Predicted effects of heavy-chain substitutions on an antibody Fv directed at a clostridial flagellar protein

A phenylalanine on a helix lined largely with charged and polar side chains is the landmark of this site. The target is a flagellar protein from an unclassified Clostridium, and the sequence shown may be a single domain of it.

Target sequence: MNFNRCSRCGGFFMAEGDTCPNCLQRDKFEMNRLENFIEENPNTSLNMNDIASNTGVSDKNLNRFLANEQFNEFINKNISL

The phenylalanine is F29. Around it lie K28, N32 and R33, with the acidic residues E35, E39 and E40 further along; M31, F71 and F74 offer a second nonpolar patch. The binder is an antibody Fv, a paired heavy and light chain.

Starting design: VH: QVQLVQSGAEVKKPGSSVKVSCKASGGFLSLKIISWVRQAPGQGLEWMGWITLFDGKTNYAQKFQGRVIITADESSNTAYMELNSLKSEDTAVYYCAKYRIETPPDEEVIYGLFLKIWGQGTMVTVSS VL: DIVLTQTPLSLPVSLGDQASISCRSSQSAVDSDGDSNYHWYLQKPGQSPKLLIYKASNRASGVPDRFSGSGSGTDFTLKISRVEAEDLGVYFCSQTDDGYRSTFGAGTKLELK

Predicted starting complex, target first:
Amino acid sequence: MNFNRCSRCGGFFMAEGDTCPNCLQRDKFEMNRLENFIEENPNTSLNMNDIASNTGVSDKNLNRFLANEQFNEFINKNISL
Amino acid sequence: QVQLVQSGAEVKKPGSSVKVSCKASGGFLSLKIISWVRQAPGQGLEWMGWITLFDGKTNYAQKFQGRVIITADESSNTAYMELNSLKSEDTAVYYCAKYRIETPPDEEVIYGLFLKIWGQGTMVTVSS
Amino acid sequence: DIVLTQTPLSLPVSLGDQASISCRSSQSAVDSDGDSNYHWYLQKPGQSPKLLIYKASNRASGVPDRFSGSGSGTDFTLKISRVEAEDLGVYFCSQTDDGYRSTFGAGTKLELK
Repeated sequence: MNFNRCSRCGGFFMAEGDTCPNCLQRDKFEMNRLENFIEENPNTSLNMNDIASNTGVSDKNLNRFLANEQFNEFINKNISL
Repeated sequence: QVQLVQSGAEVKKPGSSVKVSCKASGGFLSLKIISWVRQAPGQGLEWMGWITLFDGKTNYAQKFQGRVIITADESSNTAYMELNSLKSEDTAVYYCAKYRIETPPDEEVIYGLFLKIWGQGTMVTVSS
Repeated sequence: DIVLTQTPLSLPVSLGDQASISCRSSQSAVDSDGDSNYHWYLQKPGQSPKLLIYKASNRASGVPDRFSGSGSGTDFTLKISRVEAEDLGVYFCSQTDDGYRSTFGAGTKLELK
């Protein structure tokens, strides 16, 4: 049984993965806001500040999400960071 | 962006079943709620039910309760609709469609709003 | 169950005309969010439905500004200021409830006189 520190909140939890169950839900909600924003702004050049101000997703969390291969590929296809 | 691609047309006999697939591609979505909507020839749109891909939770229209089974495979981003005990009245184009979902900051809720992205449709013909 | 009643069911027009389509709901669709959960779709022959207007008055991406939606409570209207050939097809109003169940009006066929 793994004893891990959550990459989002820093809390300890006893489960597999890098993110505790509560923060996993928050990550999904933030990723949904990012998806909506990108769909509404296709083929645009956006920077980290544009994304943060329009979605409320912090730079820290956006960088964590970029470590996900599927999300990274999606971002690179649709916007320039 | 996200596209919904459905399986091909089917011709079925009364009493049999049909299973239509709907694959989401071109996106990375962590929240997907997929509805199935059918349209008989010359008729309007009829909502059948939805599924949440991440946990498999379903909600069926009362008319189809007991005959429709909606399932999902999150690893392949695919939803399925199976309609059993087919009748000639089930001849229709079957669409899958994805809701636009709102997840406002500071709230622990999901709001499903409207069917933003539609599949191309799957014609199911039930010949008696 | 919510029933959406569209009028008219058939709307013959000449190109350049103004068109108006009404949708009436058996129950109010203003939810606890204060949002009007009414939407409009256009289905052209041989095509899937496409979103035109969401939340009563918001145009979907790529929808020309000749389309406008309005209304509150139980009465909603879609207007087309100058009908073009590409606007022909069947228009459906819709609502989505708190359980994400959707209902549709019977449709209004916009067609040439």

Binder residues carry the prefix H: or L:, and residues without a prefix belong to the target. Antibody numbering runs sequentially along each chain and follows no antibody numbering scheme. Every structure and every binding outcome below comes from a computational model; no assay has tested any of them.

In the starting model, H:F28 lies against M31, Q70, F71 and F74, while H:L31 covers K28, F29 and N32. The third heavy-chain loop supplies H:K98, H:R100 and H:K116, which pair with E35, E40 and E39, and H:T103, which bonds around F29. Each candidate below is compared with the parent sequence, meaning the best design so far.

1. Candidate 1 combines L to I at position H:31 with E to Q at position H:108. The predicted effect of the pair on binding, judged against the parent sequence, is neutral, and the starting design remains the parent. H:31 sits in the first heavy-chain loop, where isoleucine keeps leucine's contacts with K28, F29 and N32. At H:108, in the third loop, glutamate and glutamine alike only graze Q25 and F29. The likely reason is similarity: isoleucine and leucine are nonpolar and equal in size, and the charge lost at H:108 has no firm partner in this model.

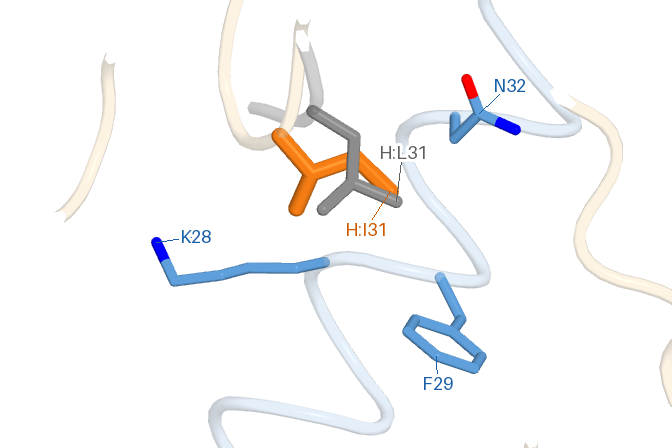
Close-up of L to I at position H:31, with the old side chain in gray, the new one in orange and target residues K28, F29 and N32 in blue. The close-ups each come from a single predicted structure, whose polar contacts are dashed; only those that persist from model to model count as bonds in the text.

2. Candidate 2 combines L to Y at position H:31 with E to N at position H:102. Here is the call for the pair: predicted binding is up, by a large margin, and both substitutions pass into the parent sequence. H:Y31 still covers K28 and F29, exchanges N32 for Q25, and adds a backbone-to-backbone hydrogen bond with K28. H:E102 merely brushes N32 and N36, and H:N102 has no steady contact. Nearby, H:S30 gains a hydrogen bond to E35 and H:F54 reaches L24. Tyrosine's aromatic ring and hydroxyl plausibly suit this mixed surface, but the two changes are not separated here.

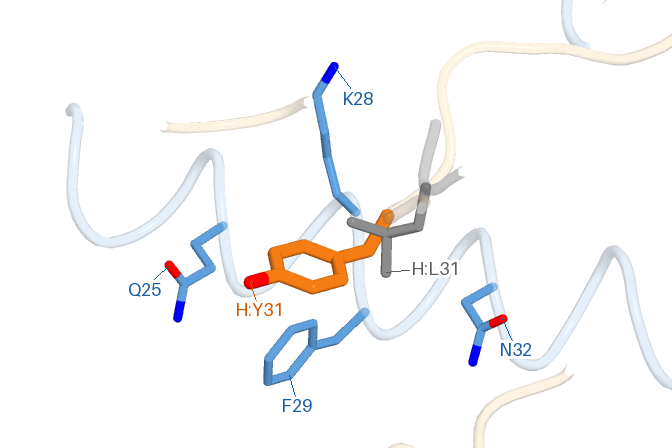
Close-up of L to Y at position H:31, with target residues Q25, K28, F29 and N32.

3. Candidate 3 combines G to Y at position H:26 with S to G at position H:30. The variant is predicted to behave as a binder equivalent to the parent sequence, which stays unchanged. At the start of the first loop, H:Y26 turns a glancing contact with F74 into a settled one. H:G30 gives up the serine's packing against M31 and N32 and its hydrogen bond to E35. A gain at one position may offset a loss at the other, though the pair cannot show this directly.

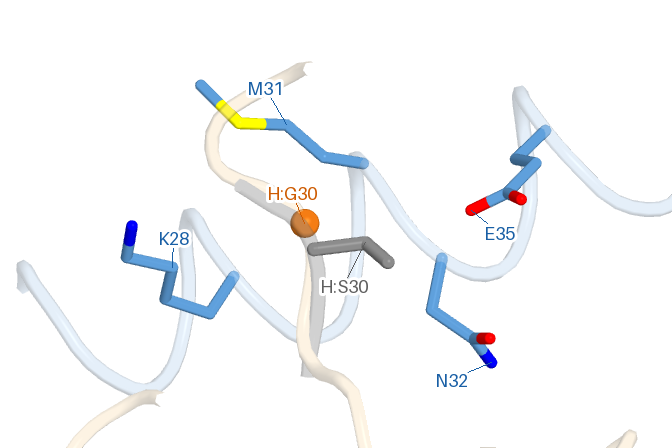
Close-up of S to G at position H:30, with target residues K28, M31, N32 and E35.

4. Candidate 4 carries a single substitution, S to D at position H:30. The binder is changed by one side chain, and what follows for predicted binding is severe impairment; the parent sequence keeps its serine. H:S30 rests on M31 and N32 and hydrogen-bonds to E35, whereas H:D30 only grazes K28. The neighboring H:Y31 also loses Q25 and its backbone bond with K28. A negative charge placed close to E35 is probably repelled, and the model shows no salt bridge to K28 in compensation.

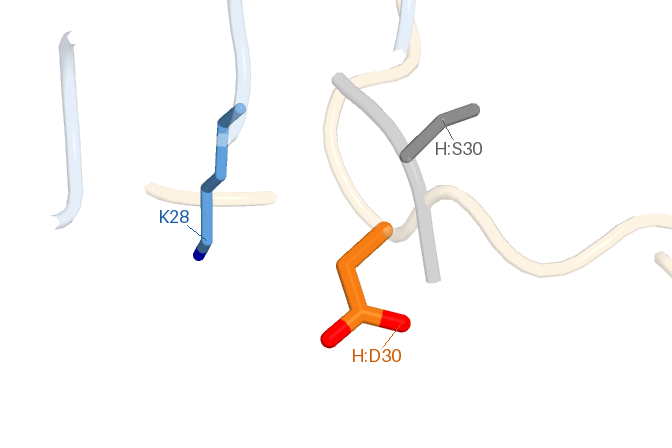
Close-up of S to D at position H:30, with the old binder laid onto the new pose and target residue K28 drawn.

5. Candidate 5 combines L to V at position H:29 with F to Y at position H:54. For this variant, binding to the target probably deteriorates, and by a large margin, so neither change is retained. H:L29 makes a backbone hydrogen bond to Q70 that H:V29 lacks. In the second loop, H:F54 packs against L24, Q25 and K28, while H:Y54 only skims K28. The added hydroxyl may fit poorly beside L24, but the loss cannot be assigned to either position.

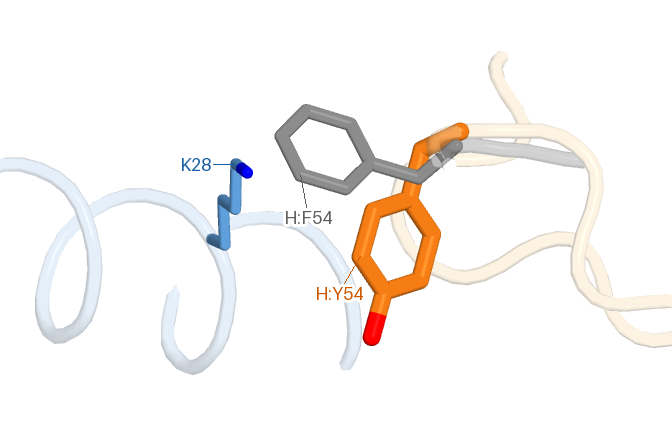
Close-up of F to Y at position H:54, with the old binder laid onto the new pose and target residue K28 drawn.

6. Candidate 6 combines T to F at position H:103 with P to E at position H:105. The predicted effect on binding, judged against the parent sequence, is a large reduction, and the parent stands. H:T103 sits against F29, its side chain hydrogen-bonding to the backbone of F29 and to N32, while its own backbone bonds to R33. H:P105 lies on R33. Neither replacement is placed with confidence. Phenylalanine is bulkier than threonine and has no hydroxyl, a plausible source of trouble, although the glutamate may contribute.

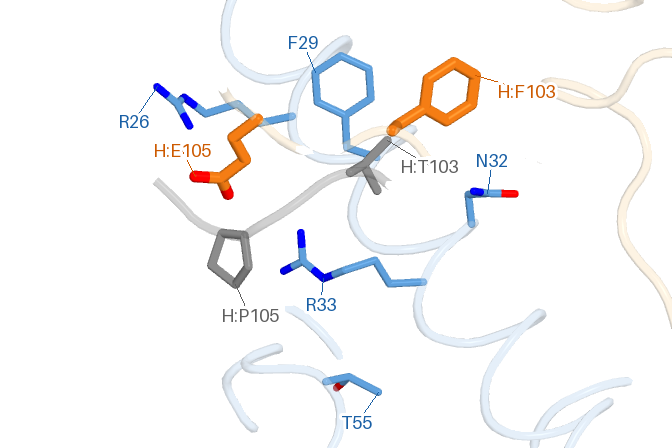
Close-up of T to F at position H:103 and P to E at position H:105, with target residues R26, F29, N32, R33 and T55.

7. Candidate 7 carries K to G at position H:98. Here is the call: predicted binding is sharply down, and the lysine remains in the parent sequence. H:K98 opens the third loop. It forms a salt bridge with E35 in the starting model but only a marginal contact in the current parent. With glycine there, the model no longer settles on a trustworthy arrangement. Loss of a positive charge facing an acidic helix is a reasonable explanation, though so slight a contact does not fully account for so large a drop.

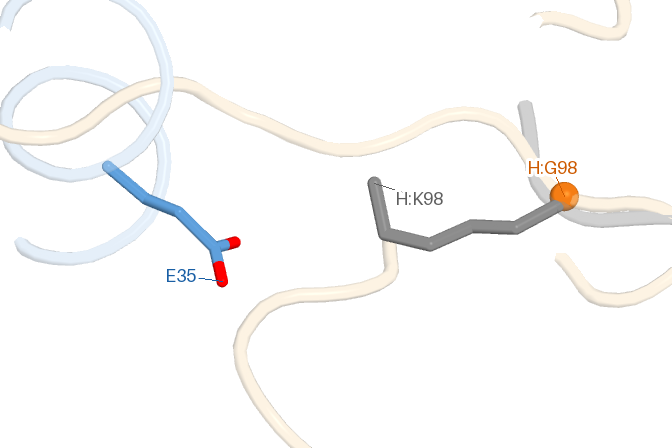
Close-up of K to G at position H:98, with the variant laid onto the earlier design's pose and target residue E35 drawn.

8. Candidate 8 carries T to S at position H:103. The variant is predicted to behave as a badly compromised binder, and threonine is kept. H:S103 still packs on F29, hydrogen-bonds to N32 and bonds through its backbone to R33. What disappears is the side-chain bond to the backbone of F29, even though serine retains a hydroxyl. Threonine's extra methyl group may help hold that hydroxyl in place.

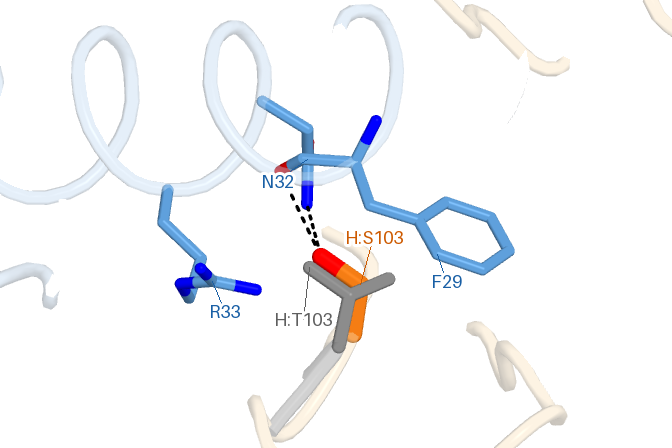
Close-up of T to S at position H:103, with target residues F29, N32 and R33.

9. Candidate 9 carries Y to W at position H:31. The binder is changed by one aromatic exchange, and what follows for predicted binding is marked impairment; the parent sequence does not change. H:W31 keeps K28 and F29 but loses Q25 and the backbone bond with K28. H:S30 lets go of M31, N32 and E35, while H:K32 gains a salt bridge with E35. Tryptophan's greater bulk probably disturbs the surrounding loop, and the new charge pair does not make up for it.

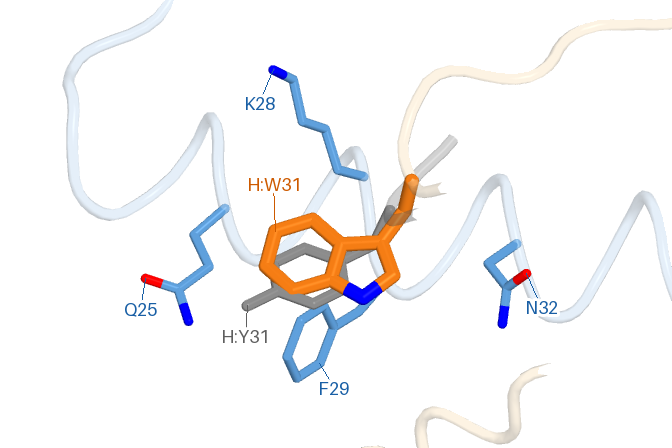
Close-up of Y to W at position H:31, with target residues Q25, K28, F29 and N32.

10. Candidate 10 carries Y to F at position H:31. For this variant, binding to the target probably deteriorates, plainly but less than with tryptophan, and tyrosine stays. H:F31 holds K28 and F29 and picks up N32, yet loses Q25 and the backbone bond with K28. H:F54 also releases L24 and Q25. Since the exchange removes only a hydroxyl, that polar group appears to matter here.

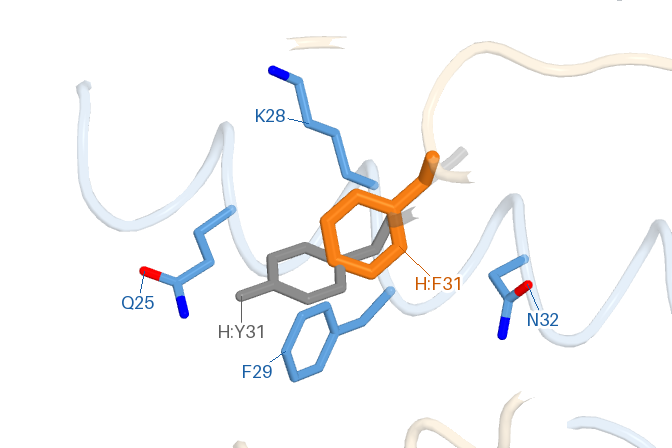
Close-up of Y to F at position H:31, with target residues Q25, K28, F29 and N32.

11. Candidate 11 combines F to G at position H:28 with R to T at position H:100. The predicted effect on binding, judged against the parent sequence, is a large reduction, and both changes are dropped. H:F28 covers M31, E35, Q70, F71 and F74; H:R100 packs on N36 and forms a salt bridge with E40. Neither new residue is placed reliably. The pair removes a large nonpolar side chain and a positive charge together, so their shares of the loss remain unknown.

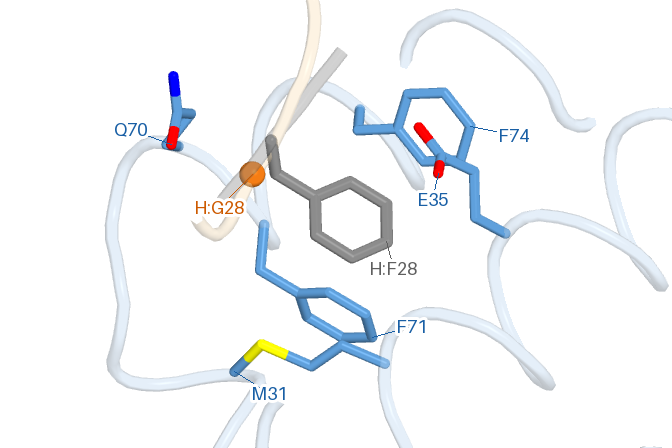
Close-up of F to G at position H:28, with the variant laid onto the earlier design's pose and target residues M31, E35, Q70, F71 and F74.

12. Candidate 12 carries S to A at position H:30. Here is the call: predicted binding is far down, and serine remains. H:A30 keeps M31 but loses N32 and the hydrogen bond to E35. H:Y31 drops Q25 and its backbone bond with K28, and a salt bridge between H:E108 and R26 disappears. The missing hydroxyl is a likely contributor but not a full explanation, because glycine at H:30 also lacks it and is predicted neutral alongside H:Y26.

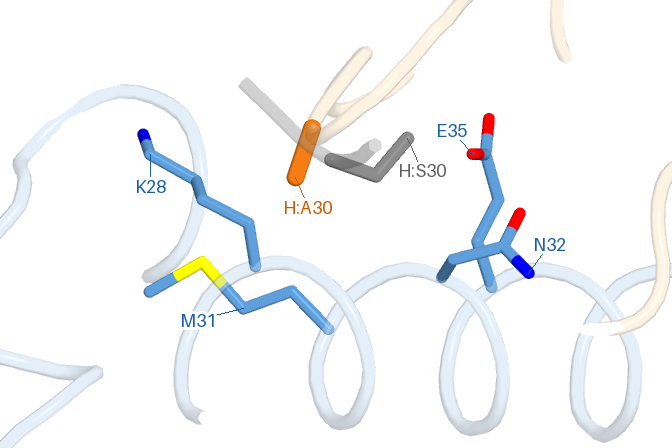
Close-up of S to A at position H:30, with target residues K28, M31, N32 and E35.

13. Candidate 13 combines G to S at position H:27 with F to L at position H:28. The variant is predicted to behave as a severely compromised binder, and the parent sequence is unaltered. H:G27 makes only passing contact with E35, Q70 and F74, while H:F28 is buried among M31, E35, Q70, F71 and F74. Neither replacement receives a dependable position. Leucine is itself nonpolar, so the contacts do not explain the result, and H:S27 may be involved.

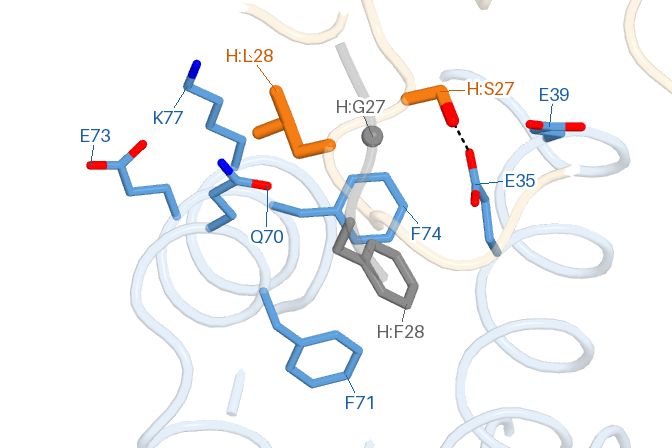
Close-up of F to L at position H:28 and G to S at position H:27, with target residues E35, E39, Q70, F71, E73, F74 and K77.

14. Candidate 14 carries F to I at position H:28. The binder is changed by one nonpolar exchange, and what follows for predicted binding is a plain enhancement; isoleucine enters the parent sequence. H:I28 retains M31, E35, F71 and F74, releases Q70, and gains a backbone hydrogen bond to E35. The smaller side chain may keep the nonpolar contacts while letting the backbone come within bonding reach.

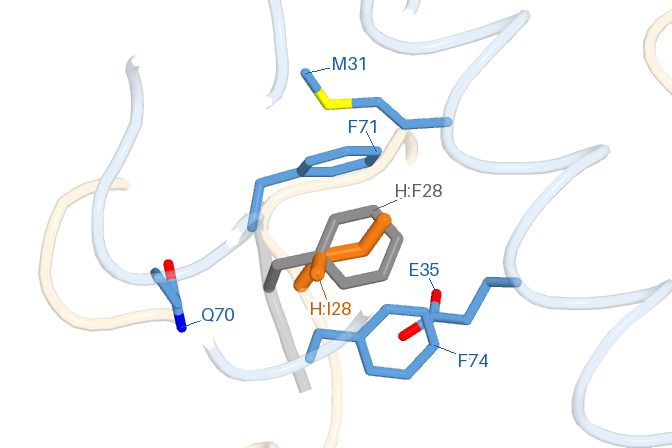
Close-up of F to I at position H:28, with target residues M31, E35, Q70, F71 and F74.

15. Candidate 15 carries I to V at position H:101. For this variant, binding to the target probably deteriorates by a wide margin, and isoleucine is retained. H:V101 preserves the backbone hydrogen bonds to N32 and N36 but no longer packs on N32. The backbone bonds from H:L29 and H:Y31 to K28 are also lost. Valine is one carbon shorter, which may leave a gap against N32.

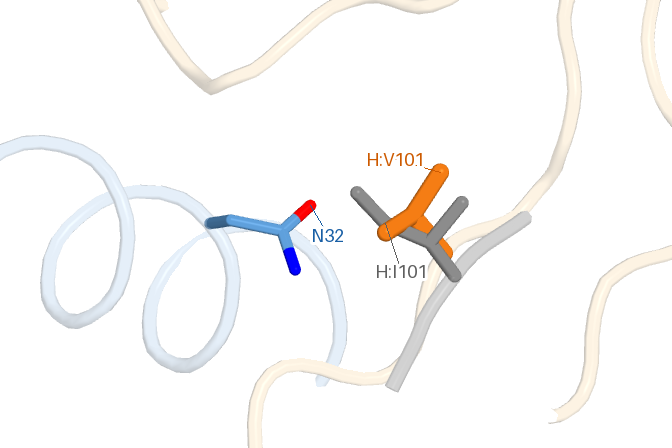
Close-up of I to V at position H:101, with target residue N32.

16. Candidate 16 combines G to M at position H:27 with Y to V at position H:31. The predicted effect on binding, judged against the parent sequence, is a large reduction, and neither change is kept. H:M27 touches only E35, and lightly. H:V31 still covers K28 and F29 but loses Q25 and the backbone bond with K28, while H:F54 releases L24. Valine lacks tyrosine's ring and hydroxyl, a probable handicap, though H:M27 may share in the loss.

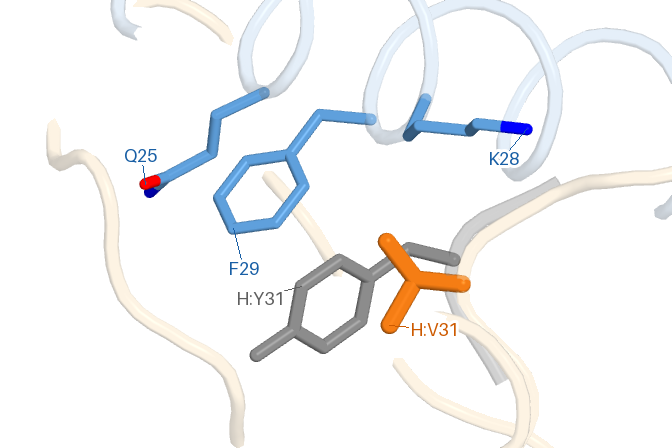
Close-up of Y to V at position H:31, with target residues Q25, K28 and F29.

17. Candidate 17 combines R to K at position H:100 with T to F at position H:103. Here is the call for the pair: predicted binding is strongly down, and the parent sequence stands. H:K100 reproduces the arginine's packing on N36 and its salt bridge with E40. H:F103 packs on F29 and N32 and keeps the backbone bond to R33, but both side-chain hydrogen bonds are gone. The missing hydroxyl at H:103 is the more visible defect, although the arginine-to-lysine change is not tested alone.

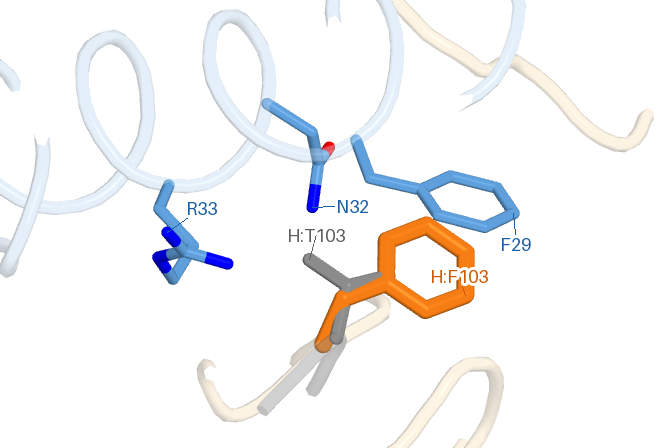
Close-up of T to F at position H:103, with target residues F29, N32 and R33.

The best design is therefore the parent sequence left by candidate 14. It differs from the start by F to I at position H:28, L to Y at position H:31 and E to N at position H:102, and is predicted to bind far better. Confidence in its modelled interface is moderate.

Final design: VH: QVQLVQSGAEVKKPGSSVKVSCKASGGILSYKIISWVRQAPGQGLEWMGWITLFDGKTNYAQKFQGRVIITADESSNTAYMELNSLKSEDTAVYYCAKYRINTPPDEEVIYGLFLKIWGQGTMVTVSS VL: DIVLTQTPLSLPVSLGDQASISCRSSQSAVDSDGDSNYHWYLQKPGQSPKLLIYKASNRASGVPDRFSGSGSGTDFTLKISRVEAEDLGVYFCSQTDDGYRSTFGAGTKLELK

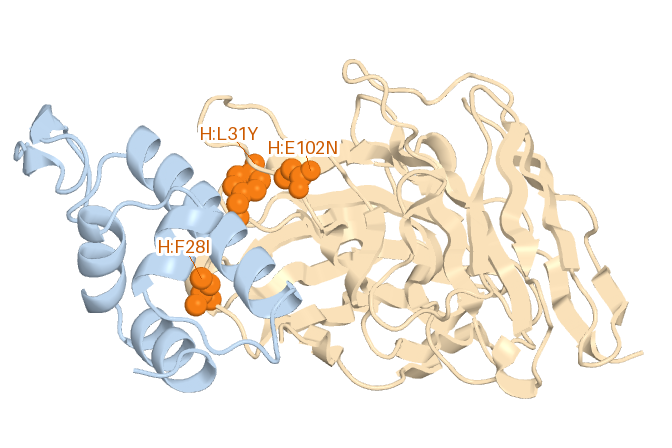
The whole final complex, with the target in pale blue, the binder in pale orange and the side chains that differ from the start as orange spheres.

What this target wants from a binder, as far as the predictions show, is a close fit around K28, F29 and N32, supported by charge pairs along the helix. At H:31 they favor tyrosine, which combines an aromatic ring with a hydroxyl; phenylalanine and tryptophan each fall short when tested alone. At H:103 they favor threonine over serine, and phenylalanine fails in both pairings tried. At H:101 isoleucine is preferred to the shorter valine.

At H:30 a small hydroxyl-bearing serine is favored. Aspartate and alanine are both costly, while glycine is tolerated only in company with H:Y26. At H:28, against M31, F71 and F74, isoleucine is preferred to phenylalanine; leucine and glycine fail only in combinations, so their own effects stay open.

The acidic stretch from E35 to E40 calls for positive side chains. Removing H:K98 is predicted to be harmful, and H:R100 and H:K116 both pair with E40 in the final model, though neither is tested in isolation. The roles of H:F54, H:P105 and H:N102 are likewise unresolved. The predictions advise against placing negative charge at H:30 near E35, trimming H:101 or H:103 even slightly, and trading the tyrosine at H:31 for a purely nonpolar ring.